# Editing a nanobody against an Actinomycetota cyclase

The target is a cyclase from Actinomycetota, or possibly one domain of it.

Target sequence: MTTLRIEHPTPDYDAWKQVFDADPLGREQSGVRGYRILRSVGDPTLVMIDLDFDSAGEAESFLTRLRVLWQSNPLLTGNPKARVVETAESKDY

Starting nanobody binder, numbered sequentially along its chain: QVQLQESGGGLVQAGGSLRLSCTVSGRNINLLASGWFRQAAGKGREFVAAMNWDEDITYHTDSVKGRFTISKDSAKNTMYLQMNSLKPEDTAVYYCAHRYSDRDDGSGIPTVNWGQGTQVTVSS

The two are predicted to dock like this:
Amino acid sequence: MTTLRIEHPTPDYDAWKQVFDADPLGREQSGVRGYRILRSVGDPTLVMIDLDFDSAGEAESFLTRLRVLWQSNPLLTGNPKARVVETAESKDY
Amino acid sequence: QVQLQESGGGLVQAGGSLRLSCTVSGRNINLLASGWFRQAAGKGREFVAAMNWDEDITYHTDSVKGRFTISKDSAKNTMYLQMNSLKPEDTAVYYCAHRYSDRDDGSGIPTVNWGQGTQVTVSS
């Protein structure tokens, strides 16, 4: 399981979510198997997004397209940070 | 400081057309991304369309795809929304938003400003 982890601030979560839901790159068609949107409890401007892929190659390819798309997103008040990561360990308790 | 001016709203009959404009003024700004949002009475703000200033990347929400076209004139720092085949459900206040950086700000951190809004009313 490969995950693309993204974080960025936004001044308006509900408006940002509308842009995210428009899905301009086609997440499923691009190999995204699922996603999680996380919000910081202590910082209401911070949005974090995990996008899950079958491979690092798919995640890196999507990140390249996403970096271009971020230049079209009018609701980012900073620069997004992103990392392609692999699950090293997972445990349910 | 950056100022935004929307214009082009008004009353139009269903099936008609309007073109909205949003001009950004300010010293030494670098426009990065811009978009249109709308808010109908009693509803939340919804996304309409967005674009990149450096590349030909645009996208629209499904309900306006094929009817609305976002465009730009970089020489005038102006974004447009061409609205064709208007329907009563397009009635809303339309807002522009701009993501930009200030060339005089050494940090270069992008910020976002909203316009004041322009009313579009589509009669049946």
């Amino acid at each position: 399981m490969t995950t693309l982890r993204i974080e960025h601030p936004t001044p308006d979560y509900d408006a940002w979510k509308q842009v995210f839901d428009a899905d301009p790159l086609g997440r499923e068609q691009s190999g995204v198997r699922g996603y999680r949107i996380l919000r910081s409890v202590g910082d209401p401007t911070l949005v974090m997004i995990d996008l899950d892929f079958d491979s690092a190659g798919e995640a890196e390819s999507f990140l390249t397209r996403l970096r271009v798309l971020w230049q079209s997103n009018p609701l980012l008040t900073g620069n997004p940070k992103a990392r392609v990561v692999e699950t090293a360990e997972s445990k349910d308790y | 400081q950056v100022q935004l001016q929307e214009s082009g709203g008004g009353l139009v009959q269903a099936g008609g057309s309007l073109r909205l404009s949003c001009t950004v003024s300010g010293r030494n700004i670098n426009l990065l991304a811009s978009g249109w949002f709308r808010q109908a009475a009693g509803k939340g703000r919804e996304f309409v369309a967005a674009m990149n200033w450096d590349e030909d990347i645009t996208y629209h929400t499904d309900s306006v795809k094929g009817r609305f076209t976002i465009s730009k004139d970089s020489a005038k720092n102006t974004m447009y929304l061409q609205m064709n085949s208007l329907k009563p459900e397009d009635t809303a206040v339309y807002y522009c938003a701009h993501r930009y950086s200030d060339r005089d700000d050494g940090s270069g951190i992008p910020t976002v400003n909203w316009g004041q809004g322009t009313q579009v009313t589509v009669s049946s």

All structures and binding outcomes described here are computed predictions, not measurements.

## Trial 1: Ser34Leu

The starting design serves as the baseline. Its Ser34, in CDR1, only grazes target Ser72 and Pro74. The predicted takeaway for Ser34Leu is that binding deteriorates. The variant cannot be placed reliably on the target, so its contacts are unknown. Leucine may be too large here, or may disturb the loop itself. The baseline keeps serine.

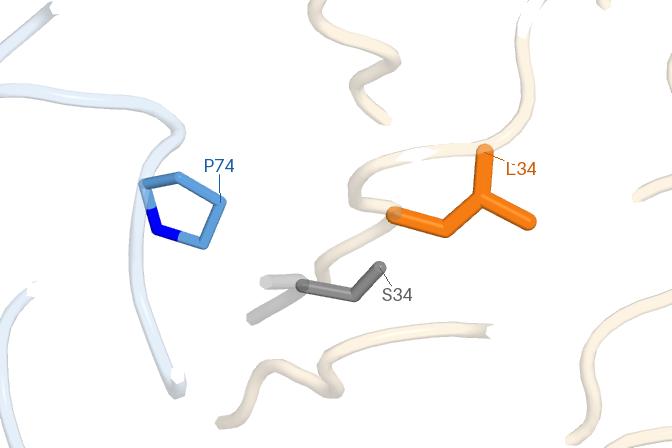
Ser34Leu near target Pro74, with the old side chain in gray, the new one in orange and target residues in blue. Throughout, dashed lines are the polar contacts of just the one model drawn; some don't hold up in repeat predictions, and the text doesn't count them.

## Trial 2: Ala97Thr

Binder Ala97, at the start of CDR3, lies just within reach of target Pro74. Ala97Thr is predicted to be neutral for binding. Threonine rests against Pro74, as binder Ala33 now does, but binder Phe37 loses its contact with that proline. The gains and the loss plausibly cancel, and the edit is not kept.

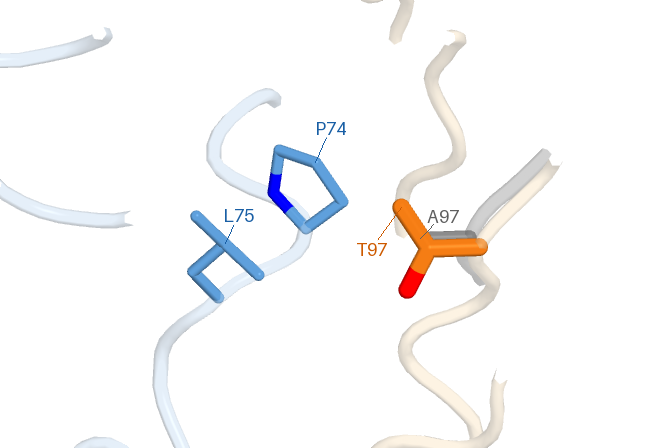
Ala97Thr with target Pro74 and Leu75.

## Trial 3: Asn52Trp/Val112Trp

Binder Asn52, in CDR2, hydrogen-bonds to the backbone of target Gln71 and lies against Gln71 and Ser72. Binder Val112, in CDR3, contacts target Pro11, Pro74, Leu75 and Thr77. Versus the baseline, the Asn52Trp/Val112Trp variant is predicted to be the weaker binder. No dependable complex emerges. Either large indole could crowd its site, and removing asparagine probably costs a hydrogen bond, but the effects cannot be separated. Both edits are dropped.

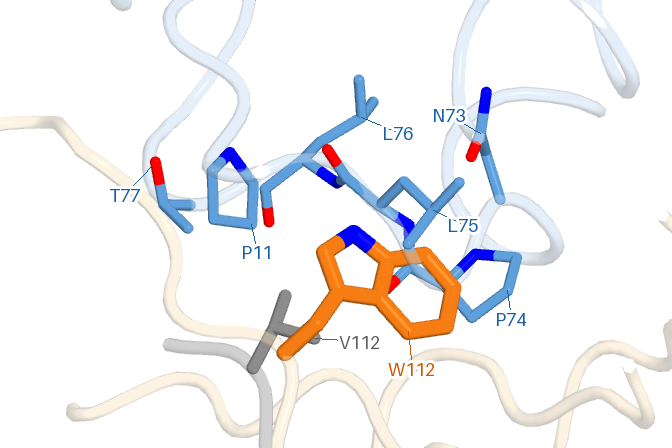
Val112Trp laid onto the baseline pose, with target Pro11 and Asn73 through Thr77.

## Trial 4: Ala33Ser

Binder Ala33, in CDR1, sits against target Ser72 and Asn73. If Ala33Ser is introduced, the computed verdict for binding is impairment. The binding geometry becomes uncertain, although the edit adds only a hydroxyl. That group may shed water without finding a hydrogen-bond partner, a cost that a methyl avoids. Alanine stays.

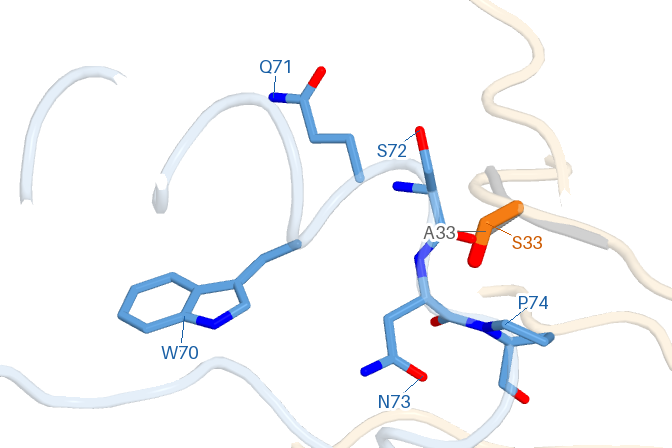
Ala33Ser superimposed on the baseline pose, with target Trp70 through Pro74.

## Trial 5: Val112Gln

This edit changes only binder Val112, the neighbor of target Pro11, Pro74, Leu75 and Thr77. The predicted effect of Val112Gln is that binding gets weaker. The variant has no well-defined position on the target. A compact hydrocarbon probably suits this largely nonpolar patch better than a long, flexible amide does, and valine is retained.

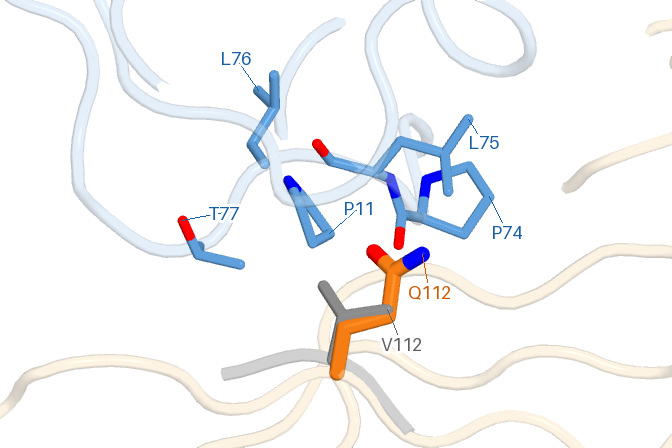
Val112Gln laid onto the baseline pose, with target Pro11 and Pro74 through Thr77.

## Trial 6: Gly35Gln

Binder Gly35, at the end of CDR1, makes glancing contact with target Pro74. For the Gly35Gln variant, the modelled affinity declines. No credible arrangement of the two chains is found. Glycine's lack of a side chain may leave room for the target's proline ring, room that glutamine would occupy. The edit is discarded.

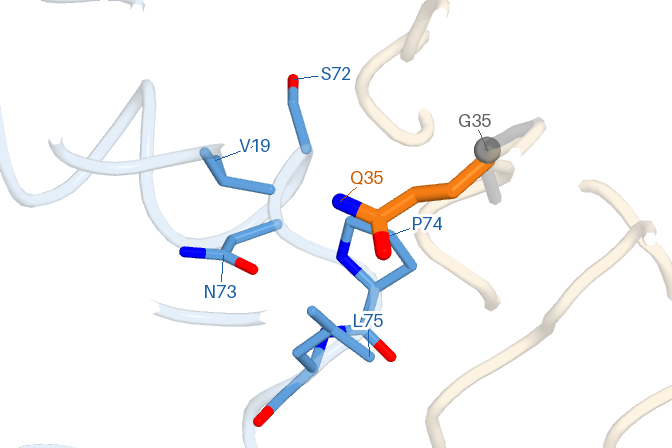
Gly35Gln overlaid on the baseline pose, with target Val19 and Ser72 through Leu75.

## Trial 7: Ser34Tyr

Binder Ser34, at the fringe of target Ser72 and Pro74, is now exchanged for an aromatic residue. The takeaway for Ser34Tyr is that computed binding deteriorates. The complex is again poorly defined. Tyrosine keeps a hydroxyl but, like leucine, is much larger than serine, which suggests that size is the difficulty. The baseline stands.

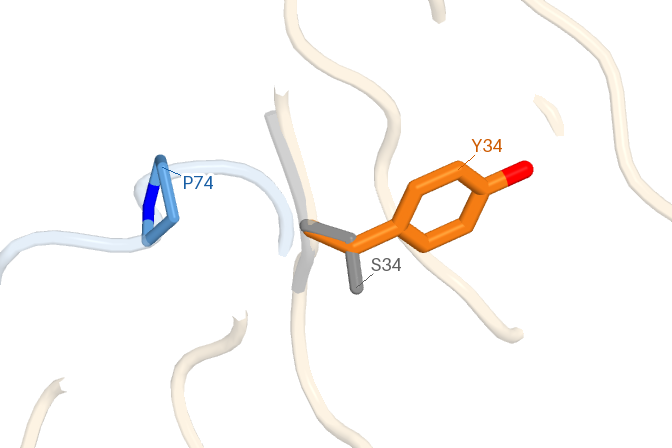
Ser34Tyr placed on the baseline pose, near target Pro74.

## Trial 8: Leu32His/Ala33Arg

In the binder's CDR1, Leu32 brushes target Gln71, while Ala33 meets target Ser72 and Asn73. Leu32His/Ala33Arg is expected to be unfavorable for binding. There is no trustworthy pose to inspect. A long, charged arginine could be hard to fit where even serine is poorly tolerated, but histidine may also contribute. Neither edit is kept.

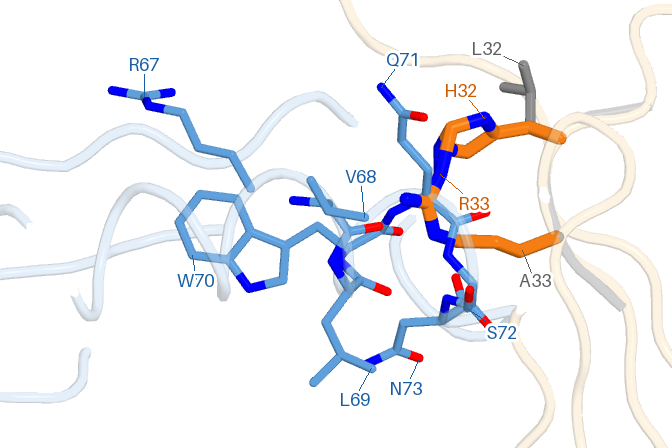
Leu32His/Ala33Arg laid onto the baseline pose, with target Arg67 through Asn73.

## Trial 9: Leu32Ile

Binder Leu32, with its marginal contact to target Gln71, is replaced by its isomer. Versus the baseline, the Leu32Ile variant is predicted to be the stronger binder. Isoleucine touches Gln71 just as lightly. Elsewhere, binder Arg99 gains a hydrogen bond to the backbone of target Trp70, and binder Val112 loses contact with target Pro74. The benefit therefore seems indirect, perhaps because branching nearer the backbone adjusts the loop. Leu32Ile enters the baseline.

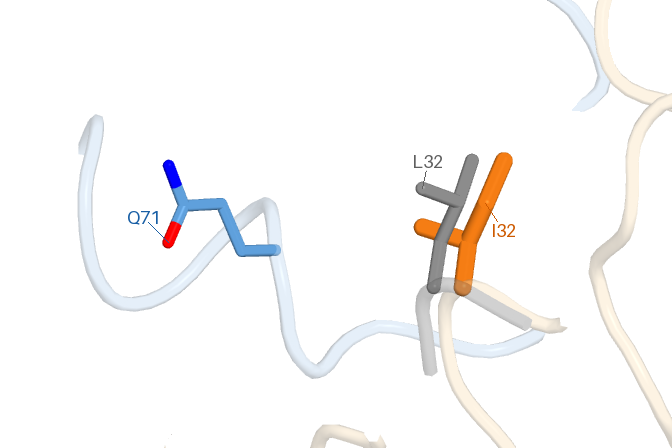
Leu32Ile beside target Gln71.

## Trial 10: Ala50Gln

Binder Ala50, in CDR2, rests on target Pro74. If Ala50Gln is introduced, the predicted verdict for binding is a large improvement. Glutamine keeps the proline contact and also reaches target Ser72, lying against it and forming a hydrogen bond. Its methylenes and amide tip appear well matched to a nonpolar ring beside a polar residue.

The surrounding interface shifts too. Binder Ile57 meets target Gln71, and binder Tyr59 trades target Val19 for Leu25. Binder Arg99 gives up its hydrogen bonds to the backbone of target Trp70 and Gly78, a loss that the gains seem to outweigh. Ala50Gln joins Leu32Ile in the baseline.

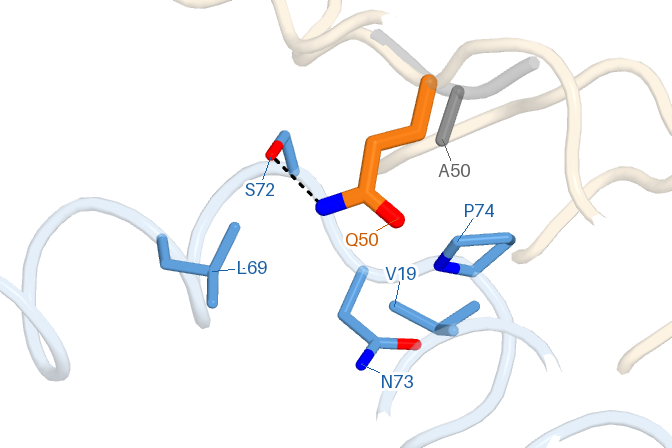
Ala50Gln with target Val19, Leu69, Ser72, Asn73 and Pro74.

## Trial 11: Ser34Lys

In the updated baseline, binder Ser34 still only skims target Ser72 and Pro74. The expected effect of Ser34Lys is that binding gets much weaker. The variant finds no convincing fit. Aliphatic, aromatic and charged replacements have all fared poorly, so their added bulk is the simplest explanation. Serine remains.

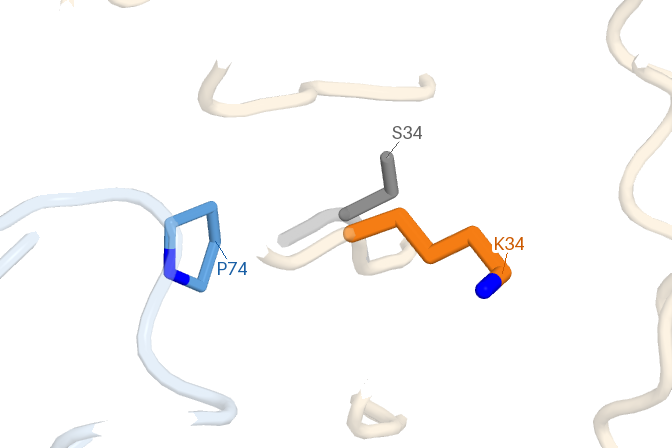
Ser34Lys near target Pro74.

## Trial 12: Tyr59His

Binder Tyr59, in CDR2, covers target Pro24, Leu25 and Leu69. For the Tyr59His variant, the predicted affinity declines sharply. Histidine keeps Pro24 and Leu69 but loses Leu25, and binder Ile57 parts from target Gln71. Binder Arg99 regains its bond to the backbone of target Gly78, and binder Val112 and Trp114 contact target Leu75, without making up the difference. The smaller, more polar ring probably covers the hydrophobic patch less well. Tyrosine is kept.

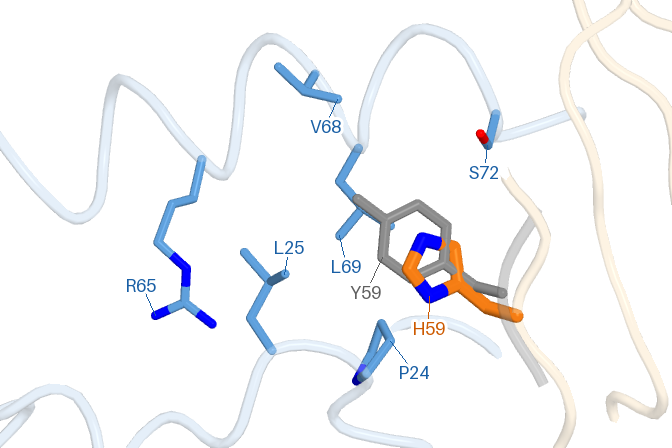
Tyr59His with target Pro24, Leu25, Arg65, Val68, Leu69 and Ser72.

## Trial 13: Ser34Gln/Val112Thr

Binder Ser34 lightly touches target Ser72 and Pro74, and binder Val112 now rests on target Pro11. The computed takeaway for Ser34Gln/Val112Thr is that binding deteriorates greatly. How the variant would sit is unresolved. Glutamine enlarges position 34, while threonine preserves valine's shape but adds polarity. Either could be responsible, and both are set aside.

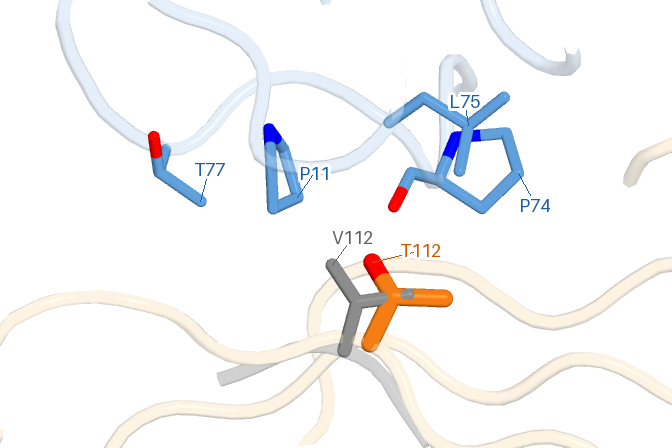
Val112Thr superimposed on the baseline pose, with target Pro11, Pro74, Leu75 and Thr77.

## Trial 14: Thr58Lys/Pro110Asn

Binder Thr58, in CDR2, has no persistent contact with the target, and binder Pro110, in CDR3, only just reaches target Thr77. Thr58Lys/Pro110Asn is predicted to be favorable for binding. Asn110 settles against Thr77, binder Gln50 adds a contact with target Asn73, and Lys58 forms no lasting contact. Removing proline may let CDR3 adapt to the target loop, but neither edit is tested alone, so the credit belongs to the pair. Both enter the baseline.

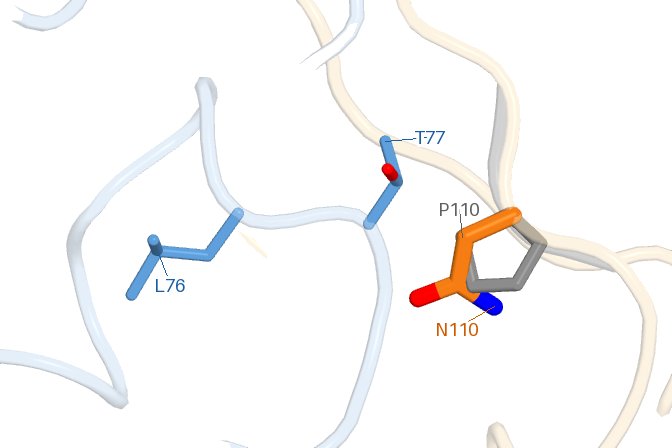
Pro110Asn with target Leu76 and Thr77.

## Trial 15: Gly35Trp

Binder Gly35, still at the edge of target Pro74, receives the largest side chain. Versus the baseline, the Gly35Trp variant is expected to be by far the weaker binder. It adopts no reliable pose. Aromatic rings often stack well on proline, but this result and that for glutamine suggest there is no space to do so. Glycine stays.

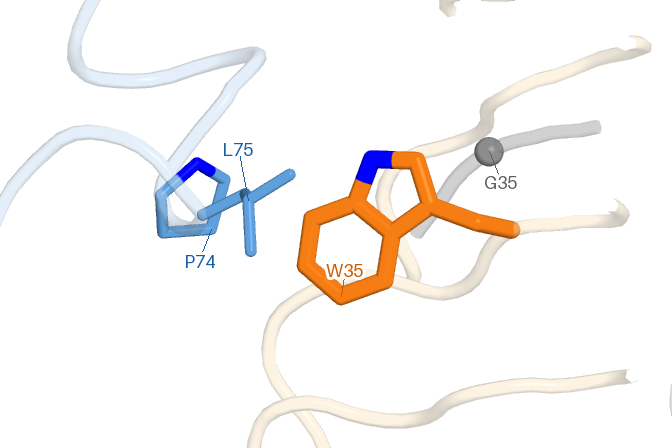
Gly35Trp with target Pro74 and Leu75.

## Trial 16: Gln50Lys

Binder Gln50 hydrogen-bonds to target Ser72 and lies along Ser72, Asn73 and Pro74. If Gln50Lys is introduced, the modelled verdict for binding is severe impairment.

Lysine keeps the Ser72 bond and the Ser72 and Pro74 contacts, exchanges Asn73 for target Val19, and bonds to the backbone of target Leu69. Binder Ala33 gains target Asn73 and Pro74. However, binder Asn52 loses its bond to the backbone of target Gln71, and binder Tyr59 loses target Leu25. Burying a charge without an acidic partner, and unsettling these neighbors, probably costs more than the new contacts return. Glutamine is retained.

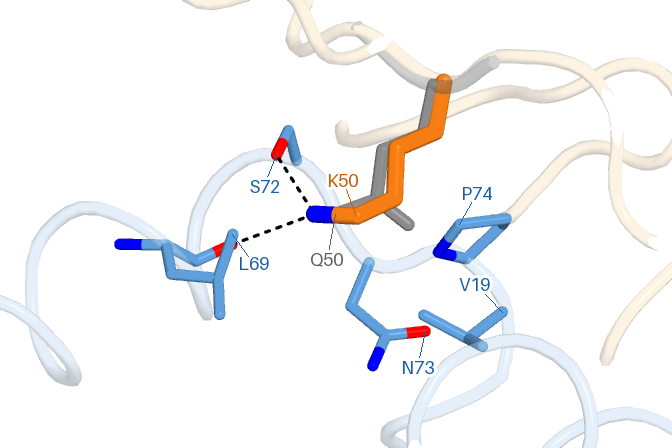
Gln50Lys with target Val19, Leu69, Ser72, Asn73 and Pro74.

## Trial 17: Ser34Tyr/Gly35Asn

Binder Ser34 and Gly35 both lie at the margin of target Pro74, with Ser34 also near target Ser72. The predicted effect of Ser34Tyr/Gly35Asn is that binding gets far weaker. No clear binding mode appears. Ser34Tyr is unfavorable alone in an earlier baseline, and asparagine may add crowding, though its share is unknown. Neither edit is adopted.

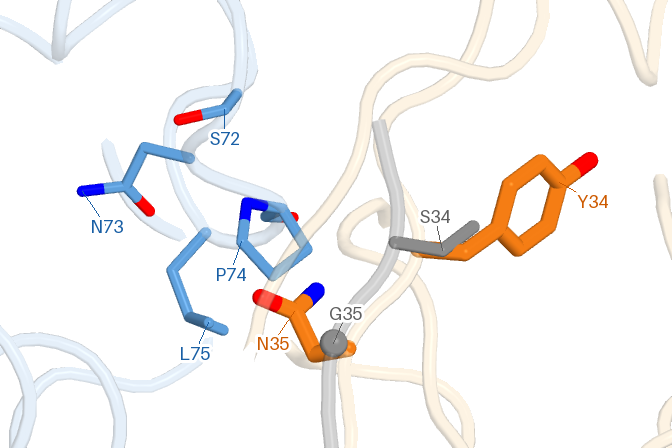
Ser34Tyr/Gly35Asn laid onto the baseline pose, with target Ser72 through Leu75.

## What this target wants from a binder

The best design carries Leu32Ile/Ala50Gln/Thr58Lys/Pro110Asn. It is predicted to bind far better than the starting nanobody, and its interface is modelled with confidence.

Final sequence: QVQLQESGGGLVQAGGSLRLSCTVSGRNINLIASGWFRQAAGKGREFVAQMNWDEDIKYHTDSVKGRFTISKDSAKNTMYLQMNSLKPEDTAVYYCAHRYSDRDDGSGINTVNWGQGTQVTVSS

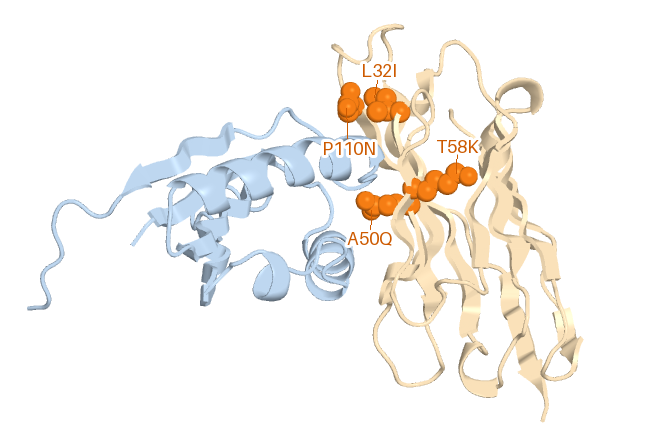
The whole final complex, with the target in pale blue, the binder in pale orange and side chains that differ from the start as orange spheres.

The predictions favor neutral, polar partners for the target's Gln71 to Pro74 stretch. Binder Gln50 hydrogen-bonds to target Ser72 while covering Pro74, and binder Asn52 bonds to the backbone of target Gln71. Binder Arg99, which is never varied, bonds to the backbone of target Asn73 and Leu76.

Around this center, the predictions favor hydrophobic cover. Binder position 59 does better with tyrosine than histidine over target Pro24, Leu25 and Leu69, and position 112 suits a compact valine against target Pro11. Other contacts go untested: binder Ile57 meets target Val68 and Gln71, while the framework aromatics Phe37, Phe47 and Trp114 together cover the target helix at Ala15, Gln18, Val19 and Ala22. At the binder's periphery, Ile32 is favored, as is Lys58 together with Asn110.

The predictions argue against enlarging binder Ala33, Ser34 or Gly35, placing lysine at position 50, shrinking the ring at 59, or putting a long polar side chain at 112. A residue that scarcely touches this target does not necessarily mark a space to fill, and new contacts can cost more than they contribute.